The starting design was a 65-residue helical minibinder aimed at a YdhG-like domain-containing protein, and the model could not place it reliably on that target. All structures and binding outcomes described here came from computation, not measurement.

Target sequence (possibly one domain of the protein): MSSTFLTVDEYIDSLSGKAKANATIVRKIIKESAPDAEEGIFYNMPGYKLNGPLVYFASYEKHIGFYPTPSGIETFKRELAIYKSAKGSVQFPLSKPMPLKLISKIVKFRVKDNLRLRVSPS

Starting binder sequence: MMTLDEIERRLAADPDLAESYDLILDLEERRSAGEFGPEDAARARRIFAALKERVKELEEERRRR

Co-folded model of the target and the binder:
């Protein structure tokens, strides 16, 4: 059996404790911030598409990994400075509250950025 | 922005799951933006396949209890 999950519900159901609670809240905020995005499992993790890749997240032992792509990381670099981050990802420790307002702002930016590419003025 | 050389180098260093996700999603974003011309398309496709295999291996390891 090589596949882990078919749906985000299954993914979250496989978690427990703080990981499950935080993944549930992160999922909720993403869906509220991007209501038109397609939710699914991509590369064995929860992900969202709206006119292309939008955001992804994954649960790890001690953090939620949030993947808003490099443009999301760069645009919010100042607000993300307190977290451990990489070029296209940021780590939100399970030991601290999820930064829901910041996640919402990043997701809404990604929605605008993806839709801009569709409706770019010529 | 990581070059394909940089991505291959990081893949060869046996990245953990988080690093592997960083690499595959960077590659996916660049592919979706049309950044690979004909000369890089085949190479990018091979790197993509190798990253998908790495992620699969690491996910299977995480799930083994």
């Amino acid at each position: 059996m090589s596949s882990t999950f078919l749906t985000v519900d299954e993914y979250i159901d496989s978690l427990s404790g703080k990981a499950k609670a935080n993944a549930t809240i992160v999922r909720k905020i993403i869906k509220e911030s991007a209501p038109d995005a397609e939710e699914g499992i991509f590369y064995n993790m929860p992900g969202y598409k709206l006119n292309g890749p939008l955001v992804y997240f994954a649960s790890y032992e001690k953090h939620i990994g949030f993947y808003p792509t490099p443009s999301g990381i760069e645009t919010f670099k100042r607000e993300l400075a307190i977290y451990k981050s990489a070029k296209g990802s940021v780590q939100f420790p399970l030991s601290k509250p999820m930064p829901l307002k910041l996640i919402s702002k990043i997701v809404k930016f990604r929605v605008k950025d993806n839709l801009r590419l569709r409706v770019s003025p010529s | 922005m990581m070059t394909l050389d940089e991505i291959e180098r990081r893949l060869a260093a046996d990245p953990d799951l988080a690093e592997s996700y960083d690499l595959i999603l960077d590659l996916e974003e660049r592919r979706s933006a049309g950044e690979f011309g004909p000369e890089d398309a085949a190479r990018a496709r091979r790197i993509f396949a190798a990253l998908k295999e790495r992620v699969k291996e690491l996910e299977e390891e995480r799930r083994r209890r």

All replacements were made in the binder, each round building on the current lead, the best design up to that point.

## Round 1

According to the model, M2F likely had no effect on binding. The new phenylalanine, in the binder's N-terminal loop, only grazed target K87. The starting design remained the current lead.

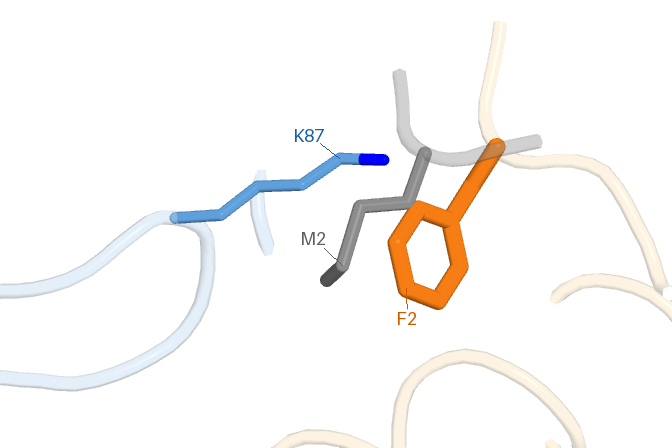
M2F near target K87, with the old side chain in gray, the new one in orange and target residues in blue. In every panel, a dashed line is a polar contact in that particular model; a bond that most other predictions lack is treated as absent in the text.

## Round 2

D22M+E28L+F48L+V55S weakened predicted binding. These replacements spanned helices 2 and 3, but neither design settled into a dependable pose, so no contacts explained the decline. The set was dropped.

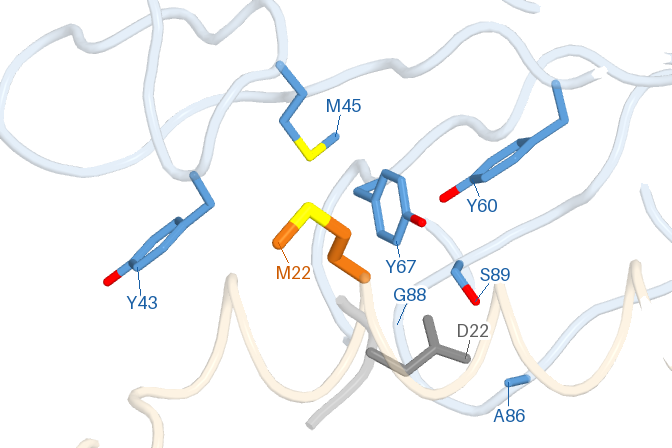
D22M with target Y43, M45, Y60, Y67 and S89.

## Round 3

Once Y21Q was in the sequence, predicted affinity was far higher. The binder now had a defined pose, in which Q21, on helix 2, lay against target M45 and hydrogen-bonded to target Y60 and the backbone of Y43. Glutamine's slim, flexible side chain ends in an amide that both donates and accepts hydrogen bonds, which probably suited this site better than a bulky ring. The variant became the current lead.

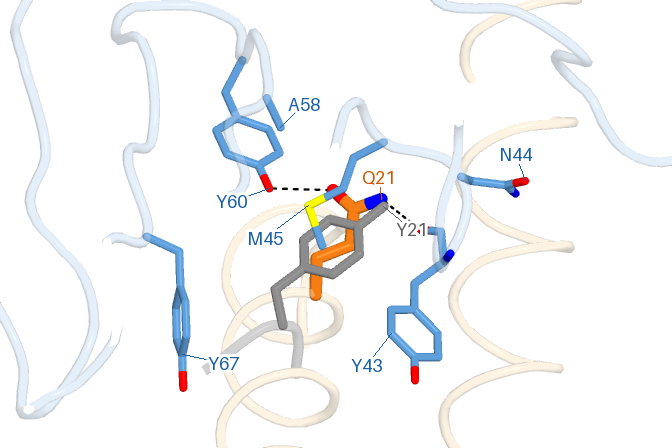
Y21Q with target Y43, M45 and Y60.

## Round 4

With A18E, binding was predicted to be comparable. Alanine, on helix 2, had touched target Y60. Glutamate kept that contact, reached target H63, and hydrogen-bonded to both H63 and Q91. Binder D22 lost its hydrogen bond to target S89, however, which may have offset the gain. The replacement was not kept.

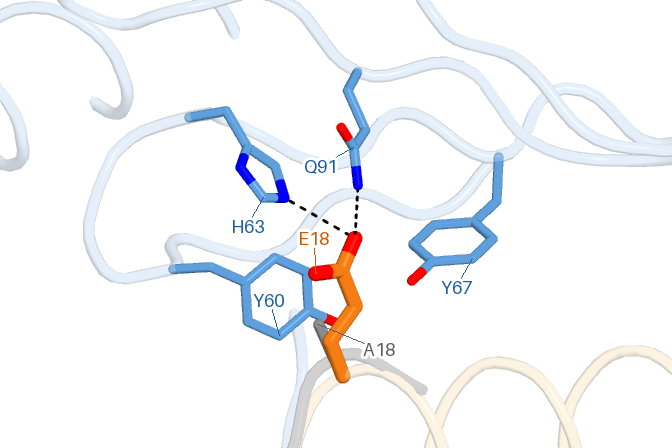
A18E with target Y60, H63 and Q91.

## Round 5

L25R against the current lead gave a large predicted advantage to the lead, which stayed. Leucine, in the middle of helix 2, had nestled among target Y43, M45, Y56 and Y67. With arginine, the model no longer found a reliable pose, probably because this largely hydrophobic patch could not accommodate a long, charged side chain.

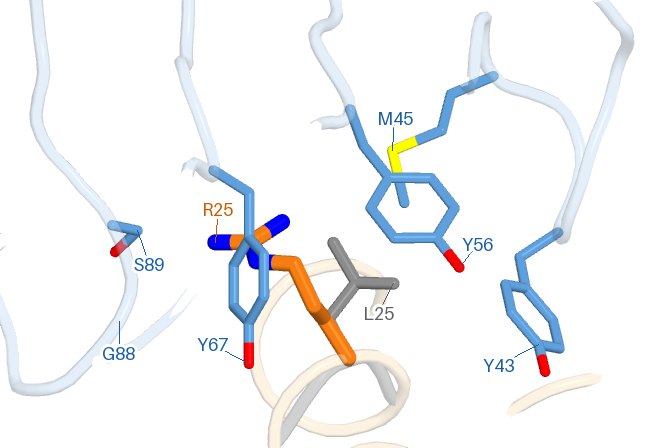
L25R overlaid on the earlier design's pose, with target Y43, M45, Y56 and Y67.

## Round 6

The model indicated that M1S+A18E+I47L+V55I likely enhanced binding. E18 again hydrogen-bonded to target H63 and Q91. On helix 3, the larger I55 rested against target Y43, where valine had met N44, while binder E28 and S32 gained contact with target P53. Positions 1 and 47 had little or no contact before or after. A18E alone had been neutral, so the gain probably needed another member of the set. All four were carried forward.

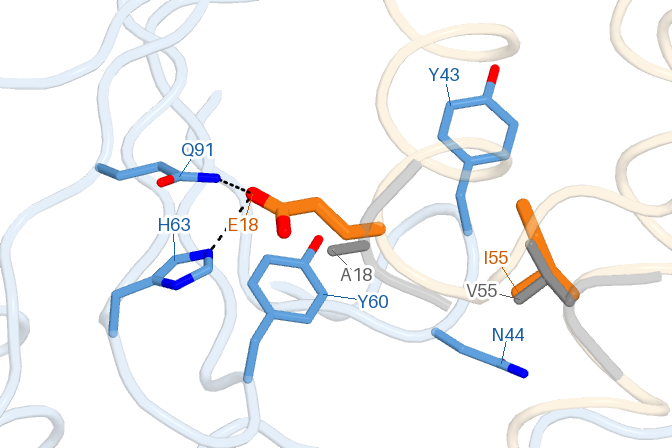
A18E and V55I with target Y43, N44, Y60, H63 and Q91.

## Round 7

E18V+Q21Y+E28F+S32Q greatly weakened predicted binding, and the defined pose was lost. The set removed the hydrogen-bonding groups of E18, Q21 and E28, the last of which had bonded to target Y43, and altered the residue beside target P53. Undoing round 3 was a likely contributor, though not isolated here. The current lead stood.

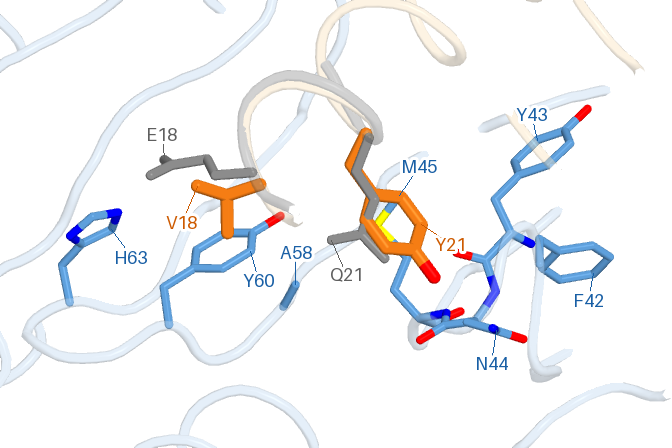
E18V and Q21Y overlaid on the earlier design's pose, with target Y43, M45, Y60 and H63.

## Round 8

Once E18S+Q21T+E28K+R63T was introduced, computed affinity was far lower. S18 kept the hydrogen bond to target H63 but not Q91, and T21 kept the one to target Y60 but not the Y43 backbone, suggesting insufficient reach. K28 still touched target Y43 but lost that hydrogen bond and the contact with P53. Binder position 63 remained marginal. The set was rejected.

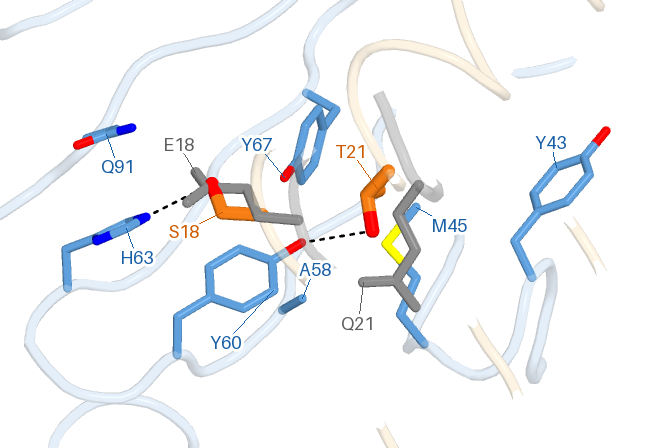
Q21T and E18S with target Y43, M45, Y60, H63 and Q91.

## Round 9

With E18D+L25I+E53Q+I55L, binding was predicted to be much poorer. D18 retained its hydrogen bonds and added one to target Y67, but no longer nestled against H63. I25 lost contact with target Y67, L55 stayed on target Y43, and binder position 53 remained off the interface. Binder E28 and K52 also lost contact with target P53 and Y43, respectively. Looser packing may have outweighed the polar gains, and the variant was dropped.

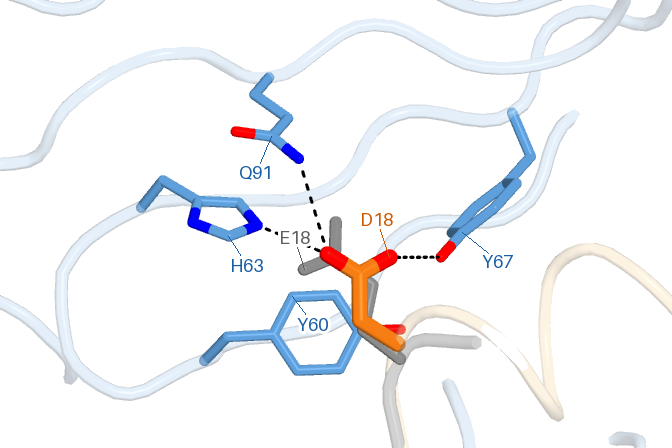
E18D with target Y60, H63, Y67 and Q91.

## Round 10

E29Y+R62A against the current lead was a predicted tie. On helix 2, tyrosine kept glutamate's contacts with target T69 and P70, extended to P53 and Y56, and hydrogen-bonded to the Y67 backbone. On helix 3, alanine gave up arginine's hydrogen bond to the backbone of target S59. The effects may have cancelled, and neither replacement was kept.

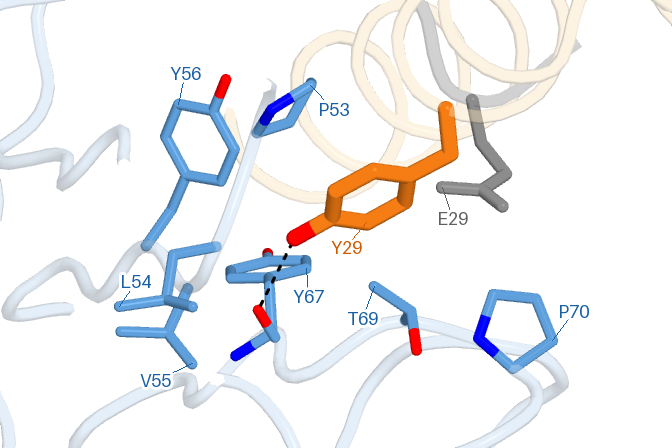
E29Y with target P53, Y56, Y67, T69 and P70.

## Round 11

According to the model, Q21M likely diminished binding. Methionine lay against target M45 and Y67 but made neither of glutamine's hydrogen bonds, and binder E28 lost contact with target P53. Because the two side chains are similar in size, this single replacement pointed to the amide as the useful feature. Q21 was retained.

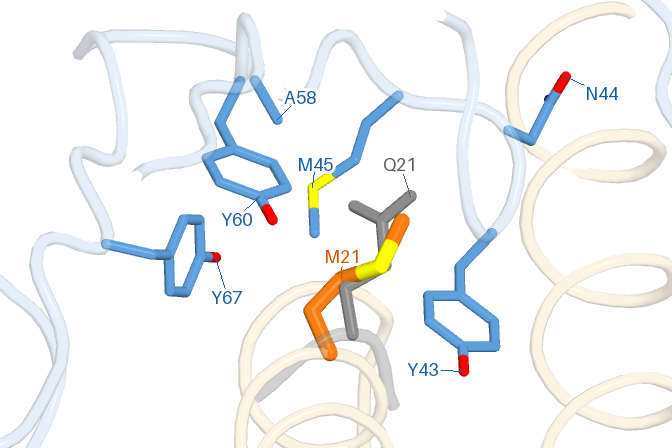
Q21M with target Y43, M45, Y60 and Y67.

## Round 12

Q21L+I24K+E53W+E59L sharply weakened predicted binding and left no dependable pose. It removed the Q21 amide and put a charge at binder position 24, where isoleucine had rested against the ring of target Y43. Either could have been responsible, whereas binder E53 and E59 had made little or no contact. The current lead was unchanged.

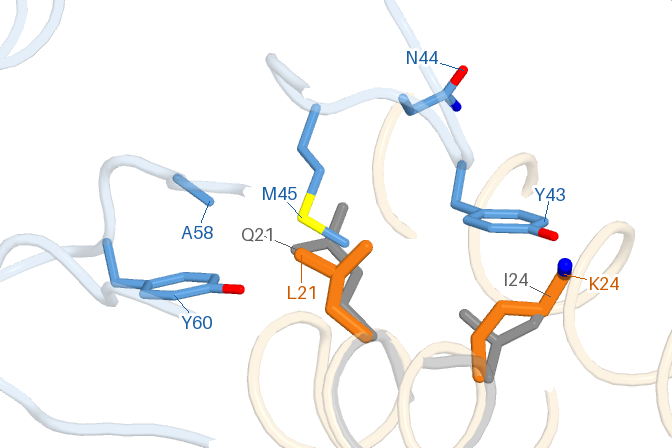
Q21L and I24K overlaid on the earlier design's pose, with target Y43, M45 and Y60.

## Round 13

Once E29Y+A33R+K56P was in place, predicted affinity was higher. Y29 met target T69 and P70, as glutamate had. R33 newly brushed target L117, and binder P56, in helix 3, only skimmed target S2 and N44. Elsewhere, binder E28 gained a salt bridge with target K49, and binder D26 a backbone hydrogen bond to target Y67. The helices may have seated better, but the new side chains' own contacts explained little. All three were carried forward.

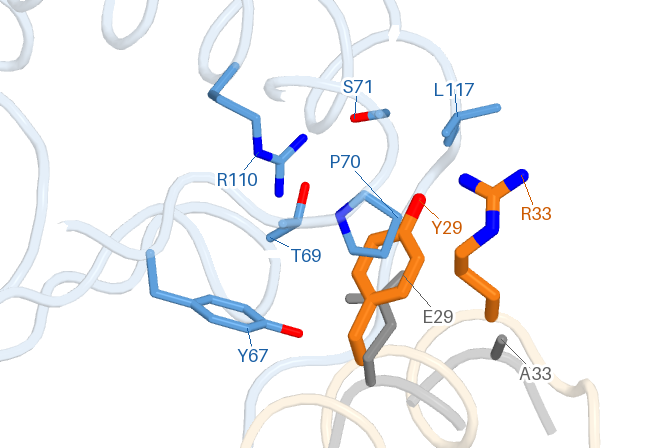
E29Y and A33R with target T69, P70 and L117.

## Round 14

With E18V+E28L, binding was predicted to be far poorer, and the pose shifted. V18 touched only target Y60, losing the hydrogen bonds to H63 and Q91. L28 lay against target Y43, P53 and Y56, but could not supply glutamate's hydrogen bonds to the tyrosines or its salt bridge to K49. Hydrophobic contact apparently did not compensate for these polar anchors. Both glutamates were retained.

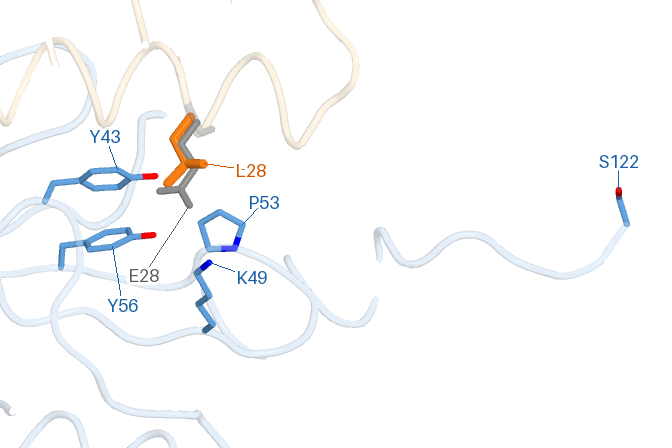
E28L with target Y43, K49, P53 and Y56.

## Round 15

D22A+S32L against the current lead gave the predicted advantage to the variant. Alanine surrendered the hydrogen bond to target S89 and only grazed Y67. Leucine kept serine's contact with target P53 and also reached P121, a plausible nonpolar fit against the proline rings. Binder D26 gained a salt bridge with target K87, although binder R30 came close to the same positive charge. The E28 salt bridge and the backbone hydrogen bonds to target Y67 were lost. Both replacements were kept.

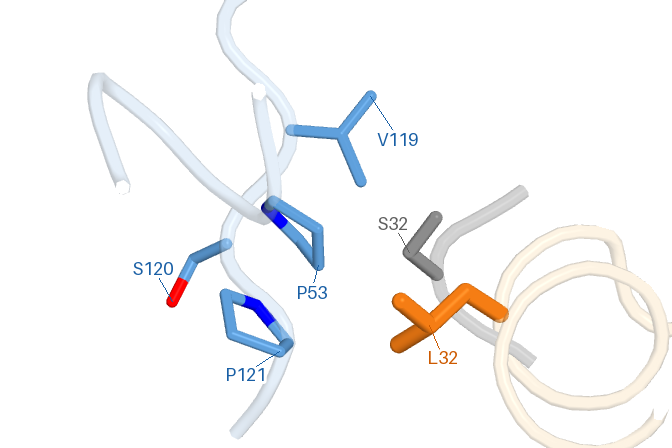
S32L with target P53 and P121.

## Round 16

The model indicated that L32S+I55A likely diminished binding greatly. S32 lost contact with target P53 and P121, and A55 only skimmed target Y43 and N44, against which isoleucine had rested. Shrinking both side chains probably removed useful packing, although their shares could not be separated. The variant was rejected.

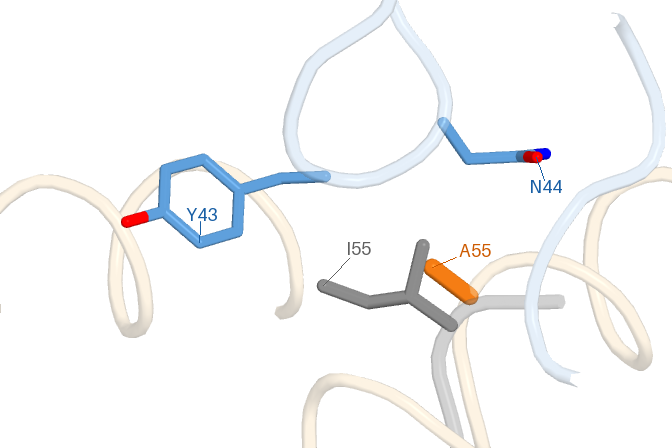
I55A with target Y43 and N44.

## The resulting design

The best design was that of round 15, carrying M1S+A18E+Y21Q+D22A+E29Y+S32L+A33R+I47L+V55I+K56P. It had a confidently modelled interface and was predicted to bind far better than the start.

Final binder sequence: SMTLDEIERRLAADPDLEESQALILDLEYRRLRGEFGPEDAARARRLFAALKERIPELEEERRRR

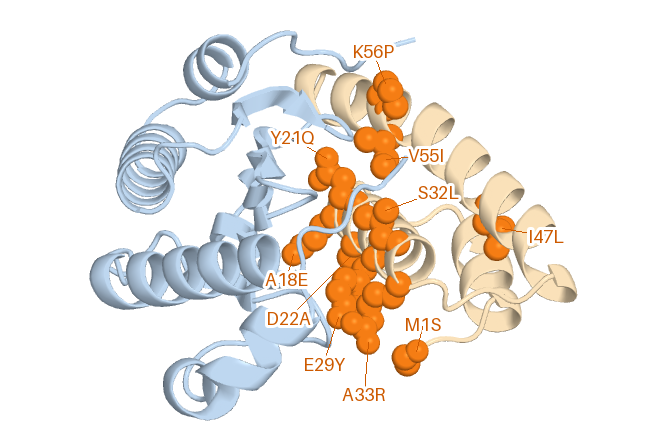
The final complex, with the target in pale blue, the binder in pale orange and side chains that differ from the start as orange spheres.

## What the predictions favored

Binder helix 2 carried most of the interface, across a tyrosine-rich target surface. Single replacements supported two choices most clearly: glutamine at position 21, hydrogen-bonding to target Y60 and the Y43 backbone, and leucine at 25, among target Y43, M45, Y56 and Y67.

The remaining preferences were inferred from combined replacements. The predictions favored glutamate at 18, facing target H63 and Q91, although it was neutral alone, and at 28, facing target Y43 and Y56. They also favored sizeable nonpolar side chains at the edges: leucine at 32 against target P53 and P121, and isoleucine at 24 and 55 against target Y43. Binder Y29, D26, F48 and R62 added contacts whose individual value was not established.

The changes to avoid were loss of the amide at 21 and a charged side chain at 25 and, less certainly, replacing the glutamates at 18 and 28, adding charge at 24 or shrinking 32 and 55.